How does a small protein grip a surface where aromatic rings and aliphatic side chains lie among charged and polar groups? Burying the first kind is rewarding, while burying the second means replacing the water they lose. That is the problem posed by this largely helical site on the ancillary SecYEG translocon subunit from Pasteurellaceae.

The target sequence: MSYITEEQQVEELKSWWKENSKVIIATFILVVGGVLGWRYWQTHQINSRMATSNEYEQVVQAYLQNPQVNTEVLQKFVDENKDSSYAVFALFARAKSAVEQNNPALAESSFQQAVQISRDDNLRTIAALRLAELQVQQQNYDAAQTTLNNVSDNAWAGSKQQLIGDILLAKGEQQAARQAYQQALESANLNVSDRQLLQLKIDSLAQ

The starting binder, a 72-residue miniprotein: MSFNPDRDILRAFGQGHRKNNPIAFELIERLADGDDEALDEFESKVDEGEFNAGEDFPDAFFDAYDRVKAEQ

Modelled complex:
Amino acid sequence: MSYITEEQQVEELKSWWKENSKVIIATFILVVGGVLGWRYWQTHQINSRMATSNEYEQVVQAYLQNPQVNTEVLQKFVDENKDSSYAVFALFARAKSAVEQNNPALAESSFQQAVQISRDDNLRTIAALRLAELQVQQQNYDAAQTTLNNVSDNAWAGSKQQLIGDILLAKGEQQAARQAYQQALESANLNVSDRQLLQLKIDSLAQ
Amino acid sequence: MSFNPDRDILRAFGQGHRKNNPIAFELIERLADGDDEALDEFESKVDEGEFNAGEDFPDAFFDAYDRVKAEQ
């Protein structure tokens, strides 16, 4: 019984392999192919995001060094990358440069385009808040209010109320401005520096 | 008007974590305000792997973070 078993066990293993090897090999190829395909896809996505990030840095660096020469390069990057948050980041960089160079029309256009193309709700809302801030600074209070009406997320209510207070103050409505600043201060989501600034504004408007 | 694009980028991503990771949200808000202690605390927590495994900090966030860190 057990003494013929080593040769019979080998023969049974060979026979089993002949009957099942096609399935085993096919399964192995599918698993290996699936793993390799998944790794190729993962590597492609990483390389694509790295390429967009690298292009962003080159375009923004060139723009900031010489904005007048590189205006079209930045806009082309934005137009080609509207699905990426890096397009919004490039628009923010242009808006900063425009503000520093006293070009409010370009800053406004840059923020408006950032609001239009942003896919991230929080990025879009920050772009809208900066647009409204610029519009207040340009004394365009009706435009600023229209922009702020599009800010509806309670997470940003404190920042919105701060700008509403600024509009009311500029219109000479000191008590309403103070109330708007108080509402902003009561927001749980306002950062530390904005809370300090709001408290100074409220104190300056006592009564 | 004065604004910092990279700090605003940090604020946008921080708000995305407000509900699910309020510790990260508060650290990022302090980072965006220029708080050096928050920067050290955030780096420590990243090194320890304590932030959400939902991969809530994409490459774009860390690009902005690195630029803000370099400004300080």

Every structure and every shift in binding described here is computed, and none is confirmed by measurement. Changes are always in the binder, and each variant is made from the best design so far and compared with it.

Problem. Binder Phe3, in the opening loop, lies against target Ala95, Lys96, Phe111 and Arg130. Gly16, in helix 1, grazes target Asn122. Do Phe3→Tyr and Gly16→Ser damage the interface?

Solution. Yes, predicted binding suffers. Tyr3 keeps the old contacts and adds target Phe92, and Ser16 still only grazes Asn122. However, binder Met1 loses target Phe111 and Arg130, along with its backbone hydrogen bond to Gln137. That may be the cost, but we cannot assign it to either change.

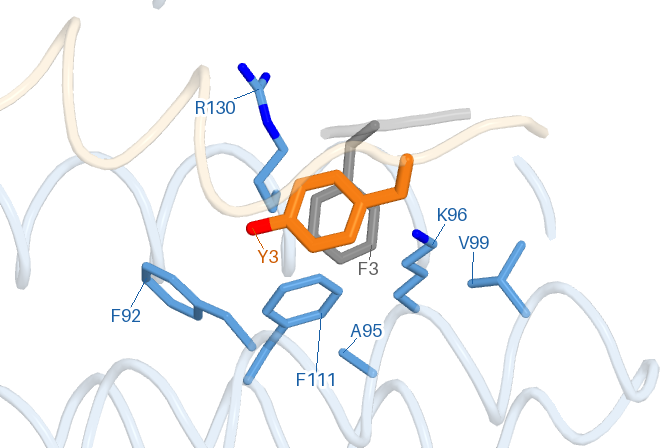
Phe3→Tyr near target Phe92, Lys96, Phe111 and Arg130, with the old side chain gray, the new one orange and target residues blue. The close-ups each come from a single predicted structure, whose polar contacts are dashed; a bond that most other predictions lack is treated as absent in the text.

Problem. Binder Ile9, in helix 1, rests on target Phe89, and Asp33, in helix 2, on target Asn191. With Ile9→Lys and Asp33→His, does binding go up, go down or stay flat?

Solution. Down, and far down, in the prediction. Both keep their neighbors and even gain hydrogen bonds, Lys9 to target Tyr56 and His33 to Asn191. Perhaps these cannot repay the cost of bringing a charge into an aromatic patch, though His33 may share the blame.

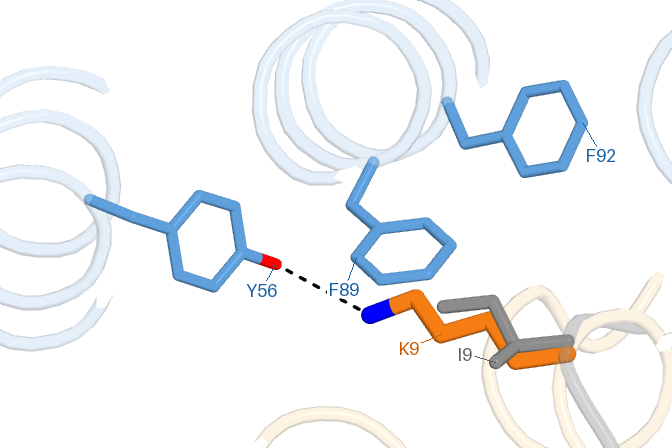
Ile9→Lys beside target Tyr56, Phe89 and Phe92.

Problem. Binder Gln15, in helix 1, meets target Asn122 and Trp156, while Phe25, in helix 2, has no lasting contact. Do Gln15→Ala and Phe25→Tyr make binding tighter or looser?

Solution. Tighter, by computation, and both are carried forward. Ala15 reaches the same two residues, and Tyr25 just brushes target Asn189. Alanine favors a helix and has no amide to strip of water, which may help, but the two changes are not separated.

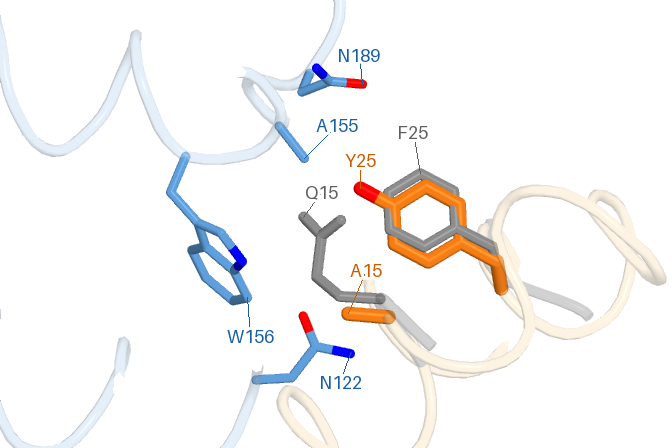
Gln15→Ala and Phe25→Tyr with target Asn122, Ala155, Trp156 and Asn189.

Problem. Binder Ala15 now sits against target Asn122 and Trp156. What does Ala15→Asn do to binding?

Solution. It weakens predicted binding. Asn15 keeps both contacts and hydrogen-bonds to Asn122, as does the backbone of binder Ala12. Asparagine is a poor helix former and costly to desolvate, which probably outweighs the new bonds.

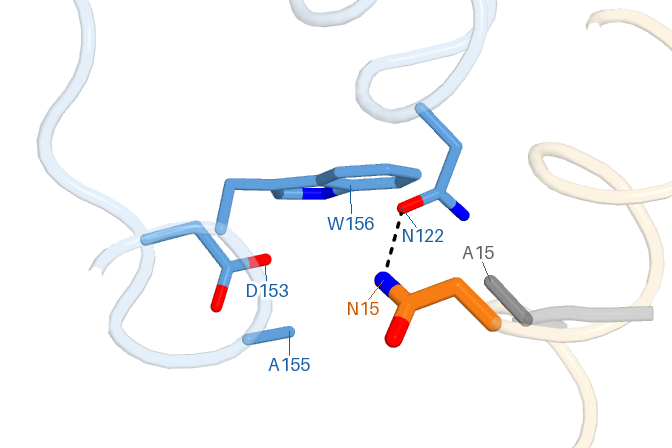
Ala15→Asn near target Asn122, Asp153, Ala155 and Trp156.

Problem. Binder Pro5, in helix 1, touches target Phe92 and Lys96. Ala60, in helix 4, touches target Tyr86 and Phe89, and makes a backbone hydrogen bond to Tyr86. Would a variant with Pro5→Phe and Ala60→Trp beat the best design so far?

Solution. Probably not; it is expected to fall far short. Phe5 adds target Ala93, but Trp60 loses the hydrogen bond, the binder shifts, and its Phe13 leaves target Phe89. The extra bulk at one or both positions seems to disturb the fit.

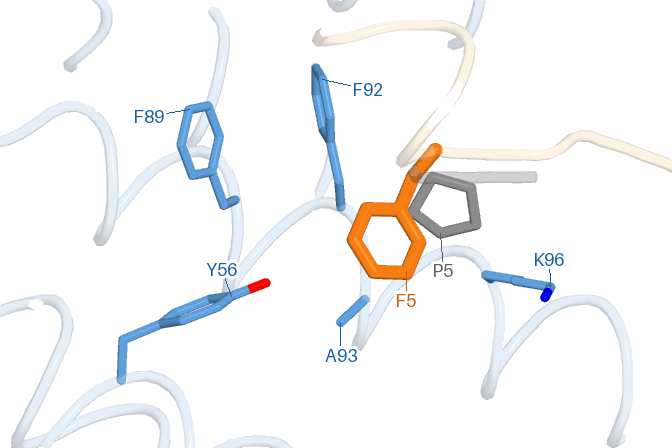
Pro5→Phe among target Phe89, Phe92, Ala93 and Lys96.

Problem. Binder Asp8, in helix 1, lies against target Ile126 and forms a salt bridge with Arg130. Is Asp8→Glu better, worse or a tie?

Solution. Worse, by a large predicted margin. Glu8 keeps Ile126 but lacks the salt bridge, and binder Phe3 loses target Ala95. The charge is unchanged, so the likely trouble is an extra methylene that fits poorly and unsettles the neighboring loop.

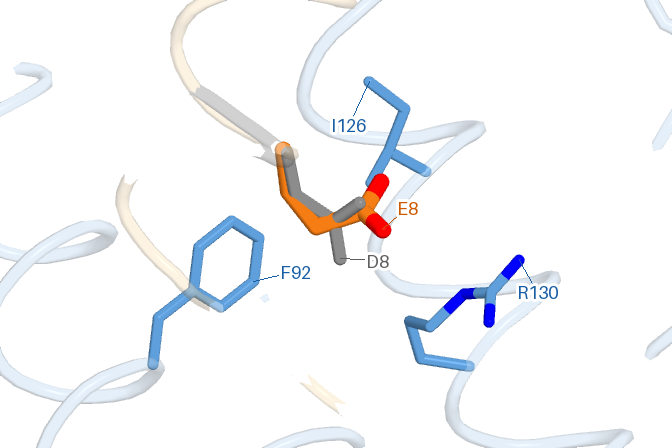
Asp8→Glu with target Phe92, Ile126 and Arg130.

Problem. Binder Ala12, in helix 1, touches target Leu123. Does Ala12→Tyr harm the interface?

Solution. No, it likely benefits binding, and it is kept. Tyr12 spans target Ser85, Phe89, Asp120 and Leu123. The ring appears to fill space that a methyl group leaves empty, covering both aromatic and aliphatic surface.

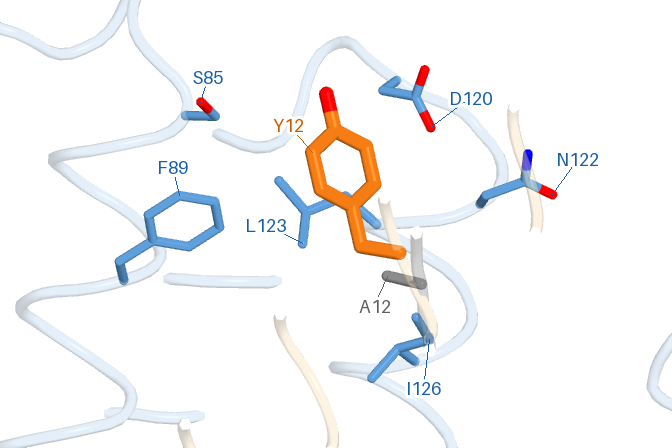
Ala12→Tyr among target Ser85, Phe89, Asp120 and Leu123.

Problem. Binder Arg11 sits near the like charge of target Arg130, and Tyr12 has the four contacts just described. Arg18, also in helix 1, hydrogen-bonds to target Asn122, pairs with Asp153 and touches Ala155. Asp33 hydrogen-bonds to target Asn191. Up, down or flat for Arg11→Ser, Tyr12→His, Arg18→Asn and Asp33→Thr?

Solution. Sharply down, as modelled. No reliable binding arrangement emerges, so we have no new contacts to read. Shrinking the ring and giving up a salt bridge could outweigh any relief from repulsion.

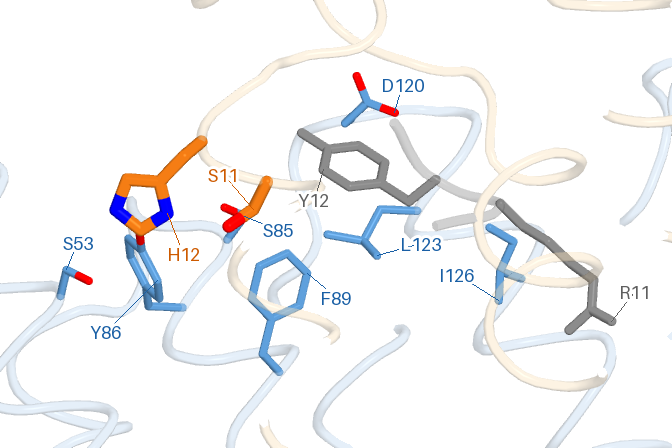
Tyr12→His and Arg11→Ser, overlaid on the earlier design's pose, near target Ser85, Phe89, Asp120, Leu123 and Ile126.

Problem. Binder Phe3 at this stage contacts target Phe92, Ala95, Lys96, Phe111 and Arg130. Does Phe3→Met bind more tightly or more loosely?

Solution. More loosely, the prediction says. Met3 keeps Lys96 and Phe111 but trades the rest for Val99 and Leu134. Binder Met1 also loses target Phe111, Arg130 and its hydrogen bond to Gln137. A flat ring probably fills this pocket better than a flexible chain.

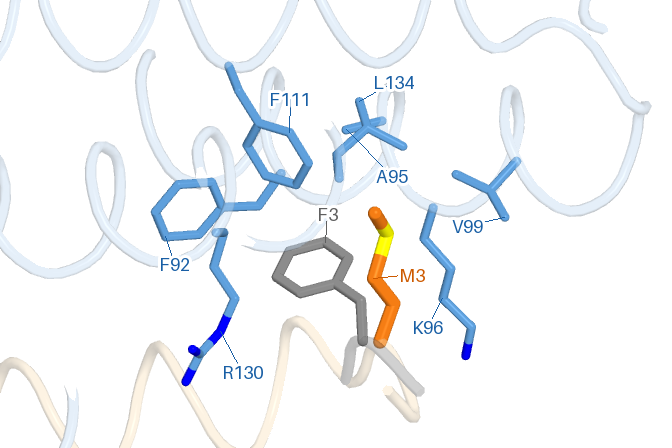
Phe3→Met with target Phe92, Lys96, Val99, Phe111, Arg130 and Leu134.

Problem. Binder Phe3 occupies that same pocket, Phe13 in helix 1 rests on target Phe89, and Arg18 reaches target Asn122, Asp153 and Ala155. Asp63, in helix 4, is near the like charge of target Glu57. What do Phe3→Arg, Phe13→Tyr, Arg18→Lys and Asp63→Gln do?

Solution. They greatly weaken predicted binding, and the binder cannot be placed with confidence. A positive charge between target Lys96 and Arg130 is a plausible culprit, though it is only one change of four.

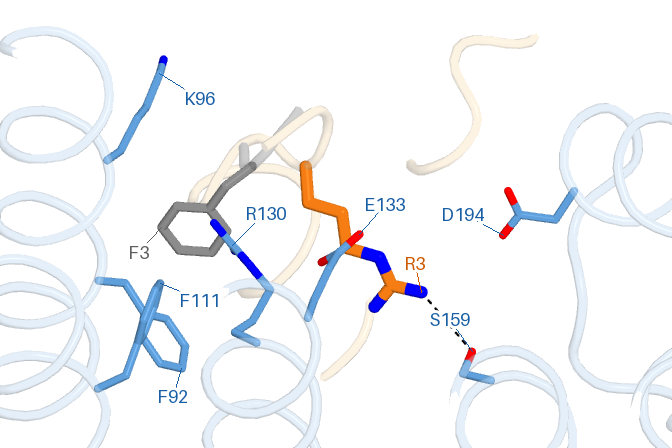
Phe3→Arg with target Phe92, Lys96, Phe111, Arg130 and Glu133.

Problem. Again, binder Phe13 rests on target Phe89, and Arg18 engages target Asn122, Asp153 and Ala155. Would Phe13→Leu with Arg18→Lys outdo the best design so far?

Solution. Probably not; it falls far behind in the computation. Neither new residue holds a lasting contact, and binder Phe3 loses target Phe92. Leucine lacks the ring's broad face and lysine lacks arginine's spread of hydrogen-bond donors, so either may be responsible.

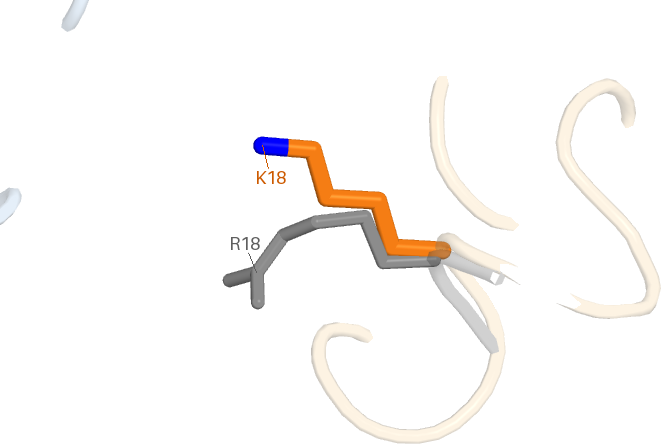
Arg18→Lys, with the old binder overlaid on the new pose and no target residue close enough to draw.

Problem. Binder Phe3 has its five pocket contacts, while Asn20 in helix 1 and Asp59 and Phe62 in helix 4 have no regular target partner. Better, worse or a tie for Phe3→Tyr, Asn20→Ser, Asp59→Pro and Phe62→Trp?

Solution. Better, as predicted, and all four are carried forward. Tyr3 keeps all five contacts, and the other three still have none. Binder Asp8 gains target Phe92, while Met1 loses Arg130. These contacts do not explain the gain, and since Tyr3 also appears in a losing variant, we cannot simply credit it.

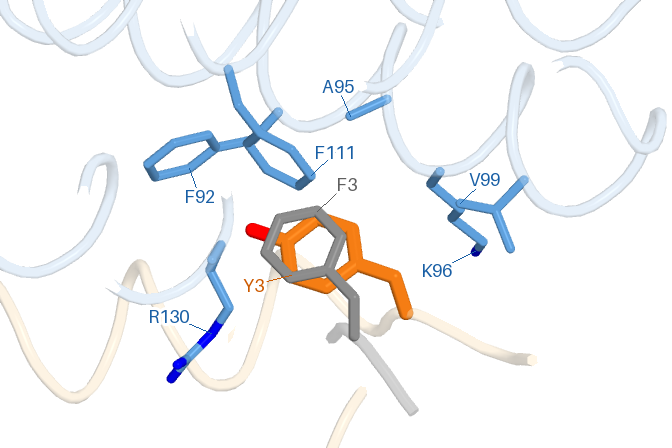
Phe3→Tyr with target Phe92, Ala95, Lys96, Phe111 and Arg130.

Problem. Binder Gly16 only grazes target Asn122. Does Gly16→Ala damage the interface?

Solution. No, binding likely holds, and with no gain Gly16 stays. Ala16 makes the same glancing contact, so its methyl group apparently has little to cover or collide with.

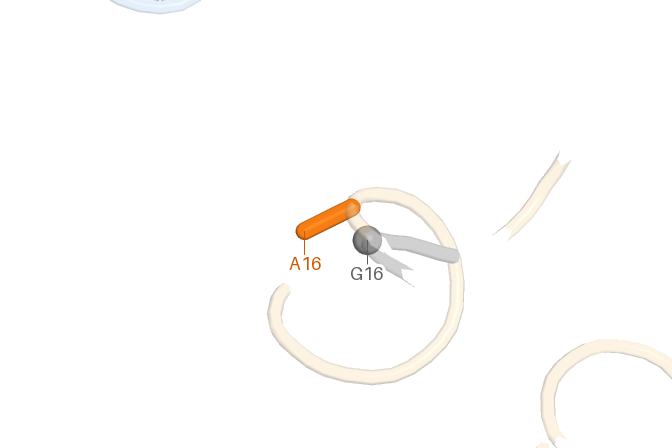
Gly16→Ala, with no target residue close enough to draw.

Problem. Binder Tyr12 lies across target Ser85, Phe89, Asp120 and Leu123. Up, down or flat for Tyr12→Phe?

Solution. Flat, in the prediction, so Tyr12 remains. Phe12 touches the same four residues, suggesting that the ring does the work and the hydroxyl adds little.

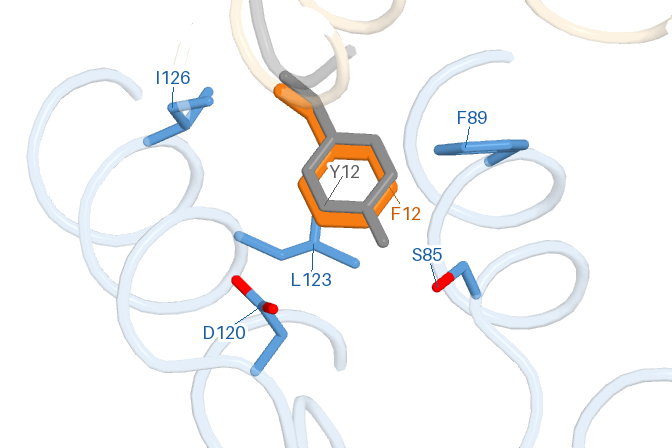
Tyr12→Phe among target Ser85, Phe89, Asp120 and Leu123.

Problem. Binder Asp8 now contacts target Phe92, Ile126 and Arg130, with a salt bridge to the last. In this setting, does Asp8→Glu bind more tightly or more loosely?

Solution. Far more loosely, by computation. Glu8 keeps every contact, including the salt bridge, but binder Tyr3 loses target Phe92. A broken bridge therefore cannot explain both glutamate results. Each time the ring at position 3 loses a contact, which points toward side-chain length as the problem.

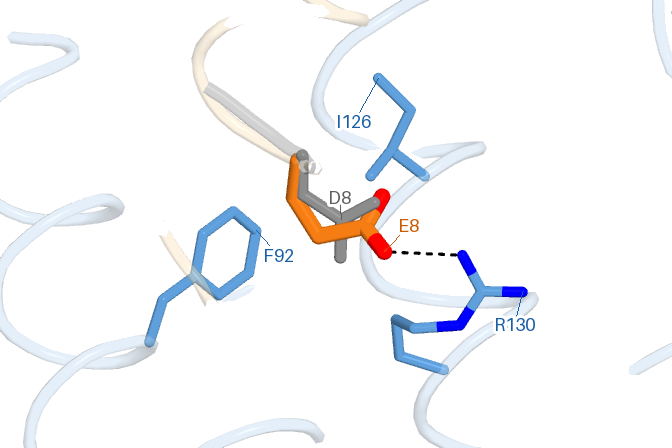
Asp8→Glu beside target Phe92, Ile126 and Arg130.

Problem. Binder Ser2, in the opening loop, brushes target Val99. Asp8 pairs with target Arg130, Phe13 rests on target Phe89, and Glu29, in helix 2, hydrogen-bonds to target Trp156. What do Ser2→Phe, Asp8→Trp, Phe13→Gly and Glu29→Ile do?

Solution. They weaken predicted binding severely, leaving no dependable model of the complex. A salt bridge, a ring and a hydrogen bond are given up together, and we cannot rank those losses.

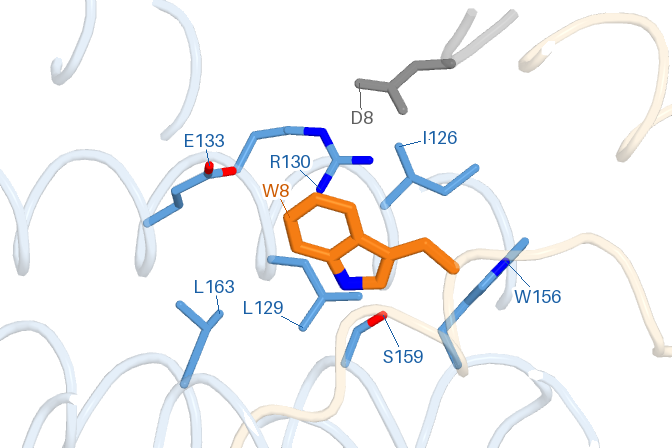
Asp8→Trp, overlaid on the earlier design's pose, near target Ile126, Leu129, Arg130 and Trp156.

Problem. Binder Pro5 touches target Phe92 and Lys96, Arg11 is near target Arg130, Phe13 meets target Phe89, and Ala60 meets target Tyr86. Would Pro5→Ile, Arg11→Phe, Phe13→Tyr and Ala60→Trp beat the best design so far?

Solution. Probably not; the predicted shortfall is large. Ile5 adds target Ala93, Phe11 reaches Ile126 and Trp156, and Trp60 adds Glu57. Yet Tyr13 no longer holds Phe89, and binder Tyr3 loses target Ala95. Added bulk may again be displacing established contacts.

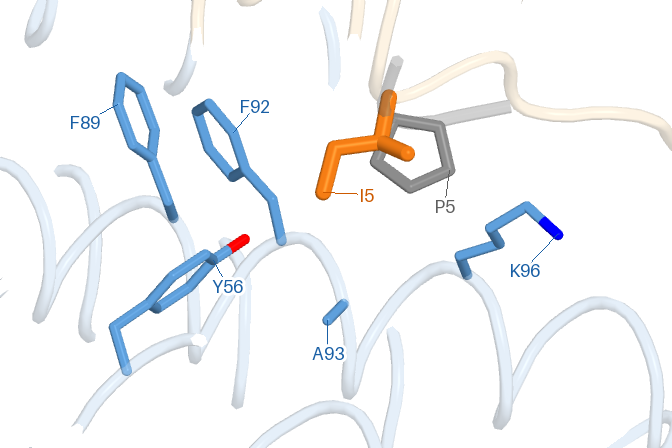
Pro5→Ile among target Phe89, Phe92, Ala93 and Lys96.

The best design overall carries Phe3→Tyr, Ala12→Tyr, Gln15→Ala, Asn20→Ser, Phe25→Tyr, Asp59→Pro and Phe62→Trp. Its modelled interface is confident, and it is predicted to bind far better than the start.

Its sequence: MSYNPDRDILRYFGAGHRKSNPIAYELIERLADGDDEALDEFESKVDEGEFNAGEDFPPAFWDAYDRVKAEQ

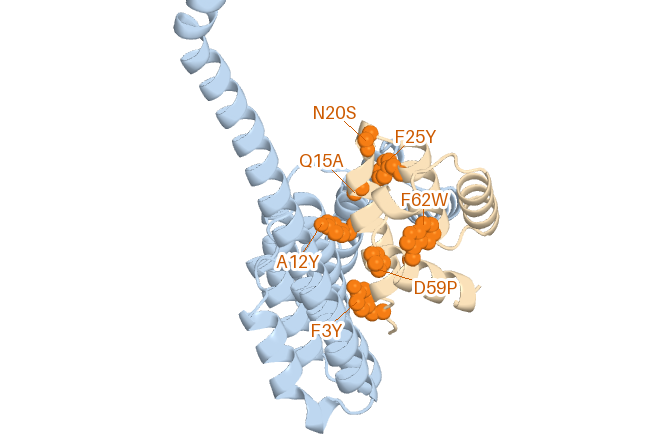
The final complex, with the target pale blue, the binder pale orange and side chains that differ from the start as orange spheres.

So what does this target want? The predictions favor an interface carried by the binder's opening loop and helix 1. Position 3 suits an aromatic ring in the pocket formed by target Phe92, Ala95, Lys96, Phe111 and Arg130. Position 8 suits the short acid, aspartate, opposite target Arg130. Position 12 takes tyrosine or phenylalanine over target Phe89 and Leu123, and position 15 suits a small nonpolar side chain against target Asn122 and Trp156.

Less certainly, because they change only in company, the predictions favor keeping binder Ile9 and Phe13 on target Phe89, Arg18 near target Ala155, and compact residues at 5 and 60. They argue against glutamate at 8, asparagine at 15 and methionine at 3, and against trusting an added hydrogen bond or extra bulk when it comes at the expense of the existing fit.